Client: The target is small ribosomal subunit protein uS5 from Micrococcus luteus.

Target sequence: MAPRTTRKDQFLERVVGINRVSKVGRRFSFTALVVVGDGDGTVGVGYGKAKEVPAAIQKAVEEAKKSFFRVPRVGSTIPHLVQGEDAAGVVLLRPASPGTAVIAGGPVRAVLECAGIHDVLSKSMGSVNAINIVRGTVEGLKKLKSPQAVAARRGKALDEIAPHAMLRTMENDRAQKSAKAGA

Starting minibinder: DEKNIETKREEFEAGDATIELVFNKINGKVDFKNYVVFLKYDDSDEVKELGPKEFEDWIEEFQKKEEEKYREYLQ

Computed backbone of the complex, before any changes:
């Protein structure tokens, strides 16, 4: 089995949607909605418009790279339940155990997978507009707090607020990240 | 003047397909009008070659399929 590569200098790029936009006269433009991420906690979303499809995609990719943000994770899932909203788009994200996979519609799935989240339950509500749903997902992800941040805010040790299974997952993840940062 | 032609390749995923866009960069300027697409679905070894018009047609079908899947997911 050959899992998808998550190299640091190579990004995952997912095209969520491309739409032909009519203009006055007989010419068309294209818009592209793209998600870019490193598969390791960094993700961004971009929206581009151009006369040719490849140009629209390239613009969207460039915008996504300018909008990168970090997503806290516990192993392959998120640390806690969140709800993100943008305009009429509402996205609920719930942590899931290993092996659950990403249970999400295409727009939400693209964001989660590019961020390196592989076990999550999601529900999208309201808008059917992919742009609103993707932005709602991003807003939800930006609300995530690492268990370490929660412990620090409450003045408690990590093992006072997190389940044993989560602590084990976080210990393994910390060891791996420390080895990478030290290289 | 002699032409300096470089080939550029960009790869991304769209649904269950991997797409490689190949364009020429002529004297430092990318030609976005005359490109070729190589398309491969995850469940096949077959690679399809598409020109710009064929790719635009593929995109319309892709967008329809993605919208249908999303509507079914919401129900």
């Amino acid at each position: 089995m050959a899992p998808r590569t998550t190299r640091k200098d190579q990004f995952l790029e997912r095209v969520v949607g491309i739409n032909r936009v009519s203009k006055v006269g007989r010419r068309f433009s294209f818009t592209a909605l793209v998600v870019v991420g490193d598969g390791d906690g960094t993700v961004g979303v971009g929206y581009g418009k151009a006369k040719e499809v490849p140009a629209a995609i390239q613009k969207a990719v460039e915008e996504a790279k300018k909008s990168f943000f970090r997503v806290p994770r516990v192993g392959s899932t998120i640390p806690h339940l969140v709800q993100g909203e943008d305009a009429a788009g509402v996205v609920l994200l719930r942590p899931a155990s290993p092996g659950t996979a990403v249970i999400a519609g295409g727009p939400v799935r693209a964001v989660l997978e590019c961020a390196g989240i592989h076990d999550v339950l999601s529900k999208s509500m309201g808008s059917v507009n992919a742009i609103n749903i993707v932005r709602g997902t991003v807003e939800g992800l930006k609300k995530l707090k690492s268990p370490q941040a929660v412990a620090a805010r409450r003045g408690k040790a990590l093992d006072e607020i997190a389940p044993h299974a989560m602590l084990r997952t976080m210990e393994n993840d910390r060891a791996q990240k420390s080895a990478k940062a030290g290289a | 003047d002699e032409k300096n032609i470089e080939t550029k390749r960009e790869e991304f995923e769209a649904g269950d397909a991997t797409i490689e866009l190949v364009f020429n960069k002529i004297n430092g300027k990318v030609d976005f009008k005359n490109y070729v697409v190589f398309l491969k679905y995850d469940d096949s070894d077959e690679v399809k070659e598409l020109g710009p018009k064929e790719f635009e047609d593929w995109i319309e079908e892709f967008q329809k399929k993605e919208e249908e899947k999303y509507r079914e997911y919401l129900q």

Consultant: All structures and binding outcomes here are computed predictions, untested by experiment.

Client: Does the Leu21→Ile variant bind more tightly than the starting binder?

Consultant: No, it is predicted to bind about as tightly. Either side chain on the binder's second strand rests against target Pro54, so the changed branching seems to matter little. The start remains the parent sequence.

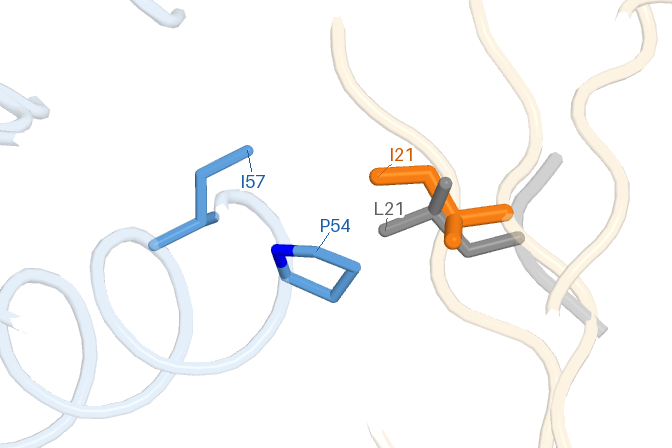
Leu21→Ile near target Pro54 and Ile57, with the old side chain gray, the new one orange and target residues blue. Dashes in these pictures mark polar contacts in a single prediction; the text follows the consensus of the predictions, so the two can differ.

Client: What happens to binding with Tyr70→Glu?

Consultant: Predicted binding stays level, so Tyr70 stays. At this helix position, glutamate loses the contact with target Pro107 but still touches Val128 and Ile133 and hydrogen-bonds to Ser124. The ring appears dispensable.

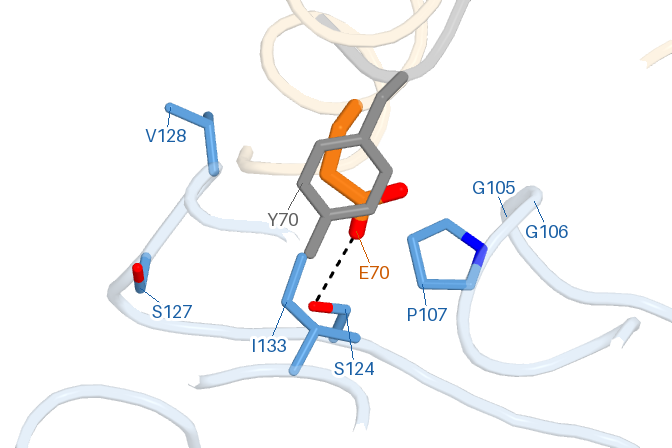
Tyr70→Glu beside target Pro107, Ser124, Val128 and Ile133.

Client: Does Phe12→Met make binding tighter or looser?

Consultant: Far tighter in the model, and this becomes the parent sequence. On the first strand, methionine keeps phenylalanine's contacts with target Glu13, Val15 and Ile57 and also reaches Val34. A flexible chain may fit this largely hydrophobic patch better than a rigid ring. Binder Leu21 and Phe62 also gain contacts there.

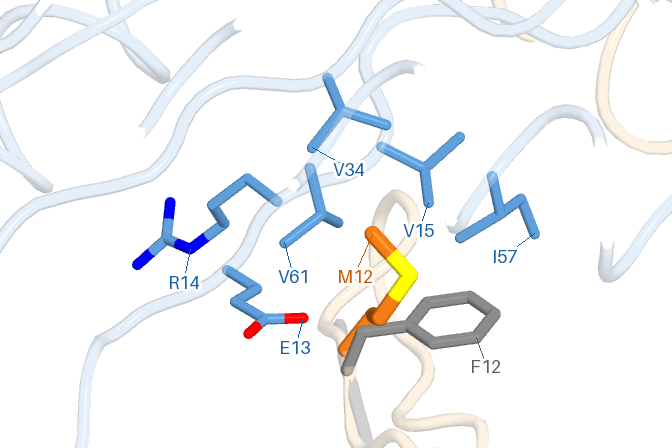
Phe12→Met among target Glu13, Val15, Val34 and Ile57.

Client: Do Glu10→Arg and Glu60→Asp together weaken binding?

Consultant: No, they are predicted to strengthen it slightly, and both carry forward. Binder Glu10, on the first strand, sits near the like-charged target Glu13; arginine forms a salt bridge with it and touches target Val61. On the helix, Asp60 preserves the bridge to target Arg20. The new charge pairing may help, but neither swap is isolated.

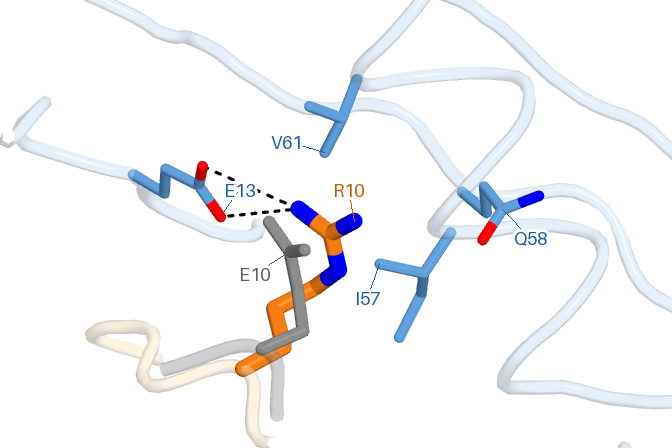
Glu10→Arg near target Glu13 and Val61.

Client: Does a variant with Arg10→Tyr and Tyr73→Leu bind more tightly than the parent sequence?

Consultant: No, less tightly by prediction, so neither is kept. Tyr10 trades the salt bridge for a hydrogen bond to target Glu13 and lies against Val15, Ile57 and Val61. The binder shifts, and its Met12 loses target Glu13, Val34 and Ile57. On the helix, Leu73 gives up tyrosine's contacts with target Ala104 and Gly105 and its hydrogen bond to the Ser122 backbone. Either loss could contribute.

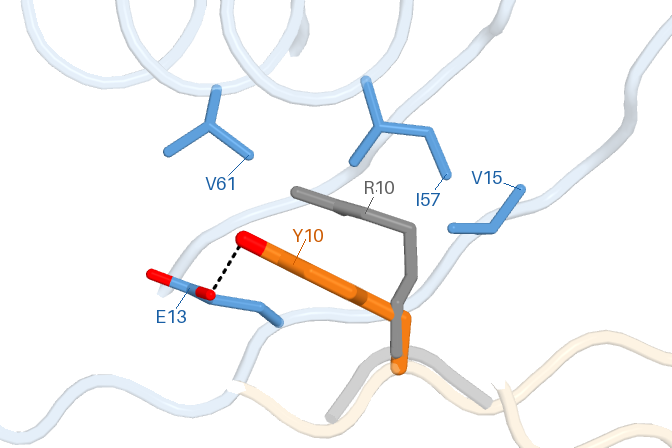
Arg10→Tyr near target Glu13, Val15, Ile57 and Val61, with the old binder laid onto the new pose.

Client: What happens when the binder carries Phe32→Arg and Gln63→Glu?

Consultant: Predicted binding deteriorates sharply, and both are dropped. In the parent sequence, loop residue Phe32 covers target Glu52, Pro54, Ala55 and Gln58, while helix residue Gln63 touches target Gly17 and hydrogen-bonds to the Ile18 backbone. Adding charges may disturb these sites, but the variant cannot be placed reliably, so its contacts are unknown.

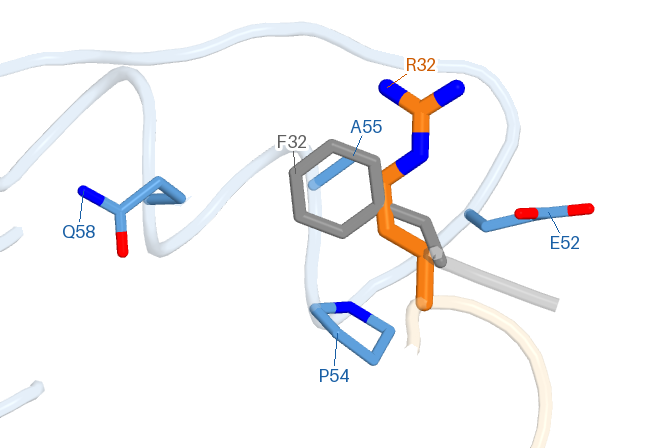
Phe32→Arg with target Glu52, Pro54, Ala55 and Gln58.

Client: Is the Glu56→Trp variant tighter or looser?

Consultant: Far looser in the prediction, so Glu56 stays. Both side chains reach from the helix to target Phe30, but tryptophan merely leans on target Arg20, where glutamate forms a salt bridge. Losing that charge pair, adding bulk, or both could explain the drop.

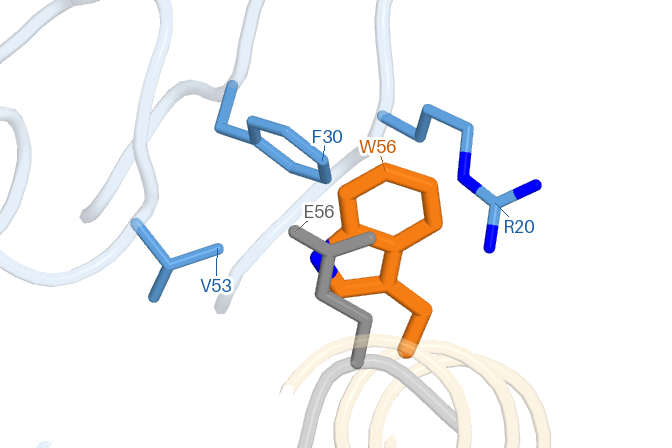
Glu56→Trp beside target Arg20 and Phe30.

Client: Do Phe32→Gly and Asp60→Glu weaken binding?

Consultant: No, computed binding strengthens slightly, giving a new parent sequence. Glycine sheds most of the ring's contacts, while binder Val30 settles against target Pro54 and Ala55, perhaps compensating. Glu60 only grazes target Arg20, where aspartate makes a salt bridge. The contacts do not readily explain the gain.

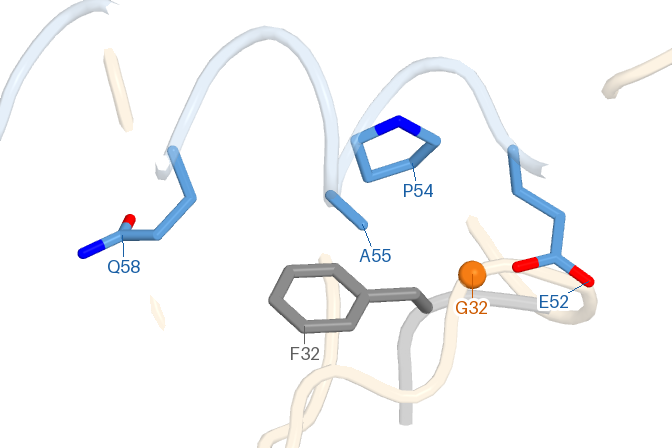
Phe32→Gly near target Glu52, Pro54, Ala55 and Gln58.

Client: Does combining Arg10→Tyr with Leu21→Ile give tighter binding?

Consultant: No, modelled binding is about the same, and the parent sequence stands. Tyr10 again replaces the salt bridge with a hydrogen bond and hydrophobic contacts, the pose shifts, and Met12 loses the same partners. Binder residue 21 moves from target Pro54 to Ile57. Gains and losses may cancel.

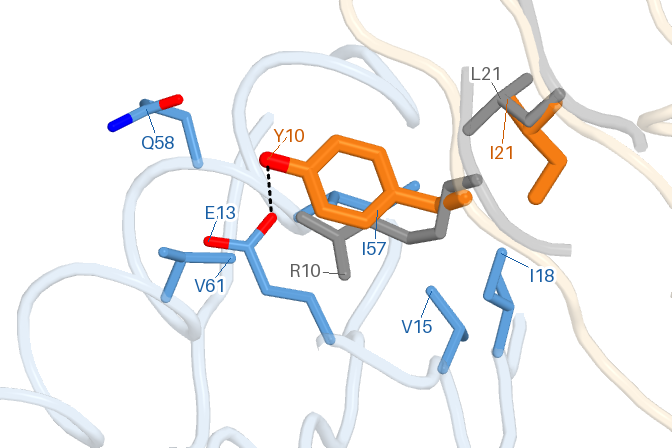
Arg10→Tyr and Leu21→Ile near target Glu13, Val15 and Ile57, with the old binder laid onto the new pose.

Client: What do Arg10→Ser and Phe62→Trp do to binding?

Consultant: It is expected to stay level, so neither is adopted. Ser10 hydrogen-bonds to target Glu13 in place of the salt bridge. On the helix, Trp62 exchanges target Val16 for Val15, Gly17 and Ile18, but binder Gln63 loses its packing against the last two, suggesting that contact is mostly redistributed.

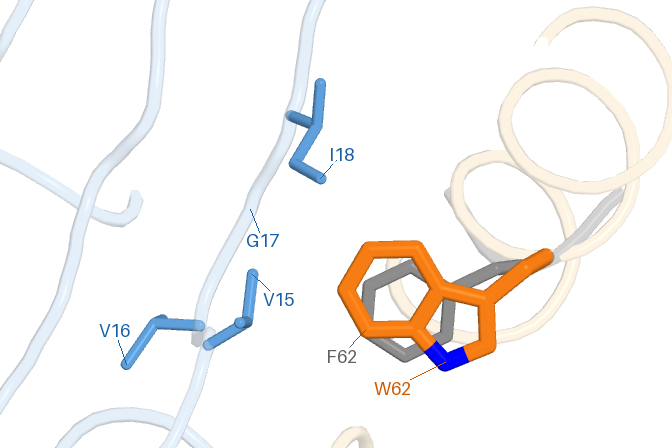
Phe62→Trp along target Val15, Val16, Gly17 and Ile18.

Client: With Arg10→Tyr and Glu60→Leu, is binding tighter or looser?

Consultant: Looser, the model says, and both are left behind. Leu60 rests against target Arg20, which glutamate only brushes, but cannot pair with its charge. Tyr10 again occupies target Val15 and Ile57 in a shifted pose, and binder Met12 slides to target Val16 and Gly17. That displacement may be costly, although the variant with Ile21 tolerates a shift.

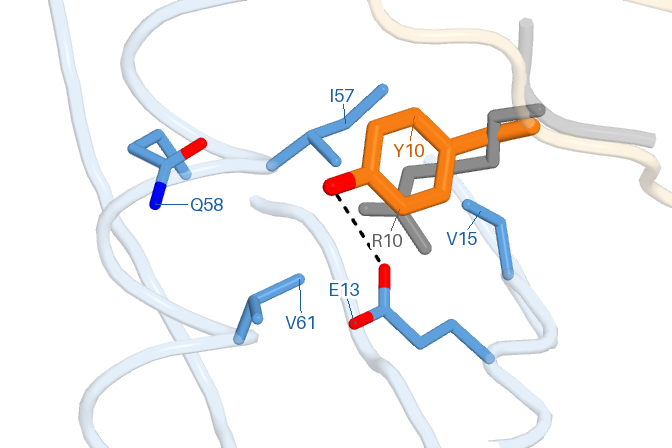
Arg10→Tyr beside target Glu13, Val15 and Ile57, with the old binder laid onto the new pose.

Client: Does Arg10→Tyr with Lys65→Glu weaken binding?

Consultant: Yes, it is predicted to, so the parent sequence is unchanged. Binder position 65, on the helix, has no stable target contact with either side chain. Tyr10 hydrogen-bonds to target Glu13 and Gln58, and binder Met12 is displaced as before. The recurring shift suggests that tyrosine competes for methionine's patch, though the charge reversal could also matter.

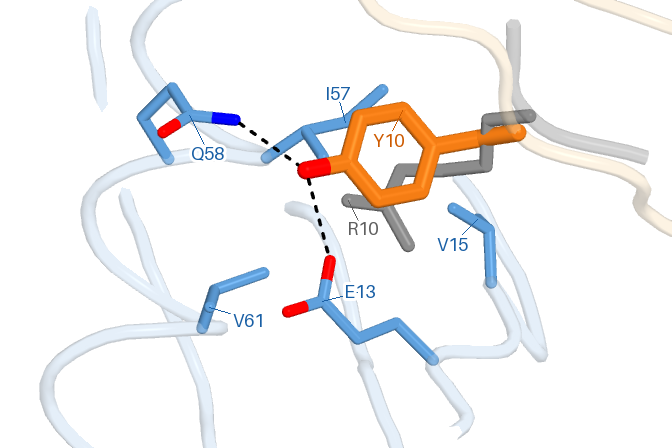
Arg10→Tyr near target Glu13, Ile57 and Gln58, with the old binder laid onto the new pose.

Client: Does the variant with Arg10→Glu and Glu11→Lys bind more tightly?

Consultant: Yes, slightly, by prediction, and it becomes the parent sequence. Glu10 still touches target Val61 but gives up the salt bridge to target Glu13; the swap also removes a positive charge near target Lys65. Binder residue 11 hardly reaches target Glu13 either way. Lysine may offset the neighboring negative charge, but the cause is unclear, and the Arg10 bridge appears unnecessary.

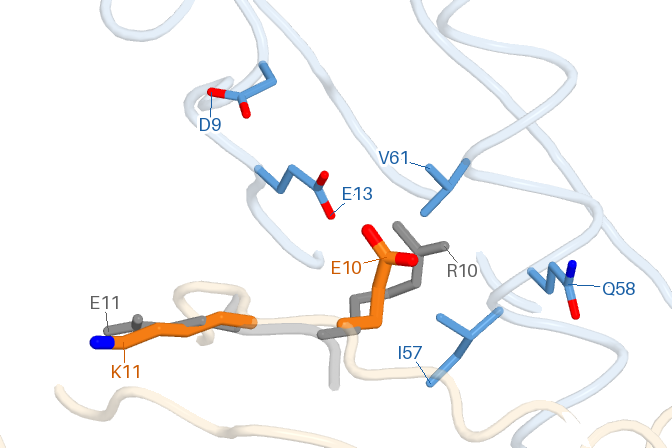
Arg10→Glu and Glu11→Lys near target Asp9, Glu13 and Val61.

Client: What happens with Glu60→Leu alone?

Consultant: Binding probably stays level, according to the model, and Glu60 is retained. In this parent sequence it forms a salt bridge with target Arg20, whereas leucine makes no lasting contact. That bridge seems to contribute little.

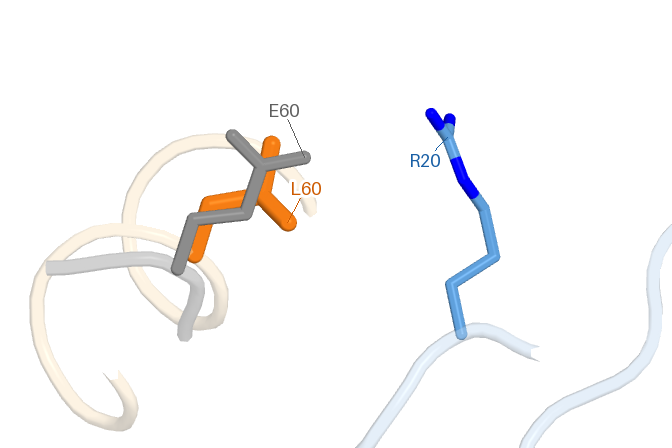
Glu60→Leu beside target Arg20.

Client: Do Gln63→Met and Tyr73→Leu tighten or loosen binding?

Consultant: Neither; predicted binding is similar, and the swaps are set aside. Met63 still touches target Gly17 and Ile18 but loses Asn19, and Leu73 only skims target Ala104 and Gly105. The hydrogen bonds to the target backbone at Ile18 and Ser122 both disappear, so neither looks essential here.

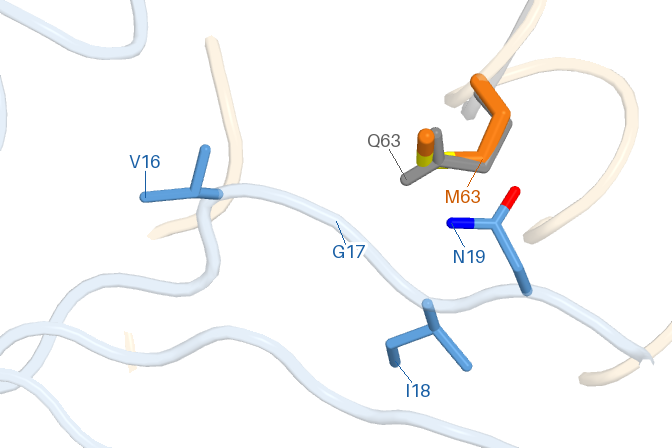
Gln63→Met along target Gly17, Ile18 and Asn19.

Client: Do Ala14→Tyr and Tyr70→Met weaken binding?

Consultant: No, modelled binding looks unaffected, and neither carries forward. On the first strand, Tyr14 keeps alanine's contact with target Val15 and adds packing and a hydrogen bond to the backbone at Ile18. Met70 retains target Pro107 but loses Ser124, Val128 and Ile133. The swaps may offset each other, or each may matter little.

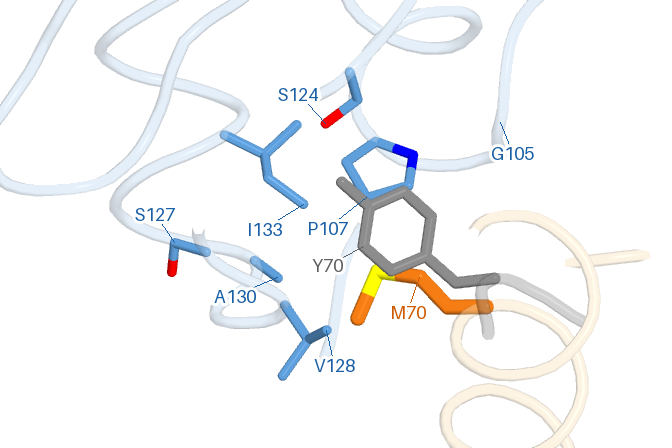
Tyr70→Met near target Pro107, Ser124, Val128 and Ile133.

Client: Which design ranks best overall?

Consultant: The one differing from the start by Glu11→Lys, Phe12→Met and Phe32→Gly. It is predicted to bind far better, with a confidently modelled interface.

Its sequence: DEKNIETKREKMEAGDATIELVFNKINGKVDGKNYVVFLKYDDSDEVKELGPKEFEDWIEEFQKKEEEKYREYLQ

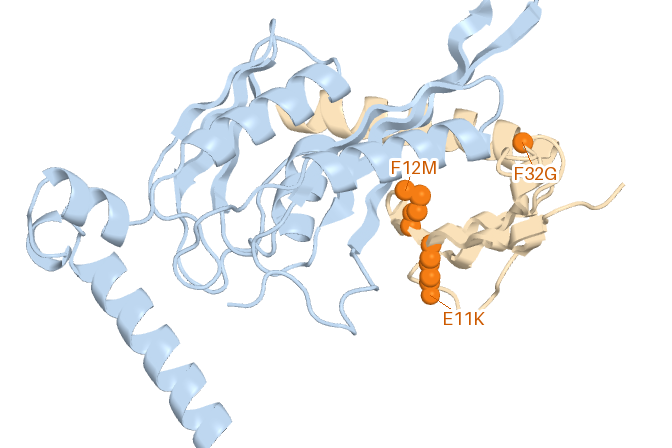
The whole final complex, with the target pale blue, the binder pale orange and side chains that differ from the start as orange spheres.

Client: What does this target want from a binder?

Consultant: The predictions most clearly favor flexible, hydrophobic methionine at binder position 12, against target Val15, Val34 and Ile57, and glutamate at 56, paired with target Arg20. The modelled interface also uses backbone hydrogen bonds from binder Glu13 to target Glu13 and Val15, and nonpolar packing by binder Leu21, Phe23, Val30, Tyr35, Phe55 and Ile59 around target Val53 and Pro54, though of these only position 21 is varied.

Binder positions 60 and 70 look tolerant, as do 63 and 73 in one combination, and 32 needs no ring. The predictions disfavor tryptophan at 56, Arg32 together with Glu63, and usually tyrosine at 10, whose extra contacts come with a shifted pose that pulls Met12 from its patch.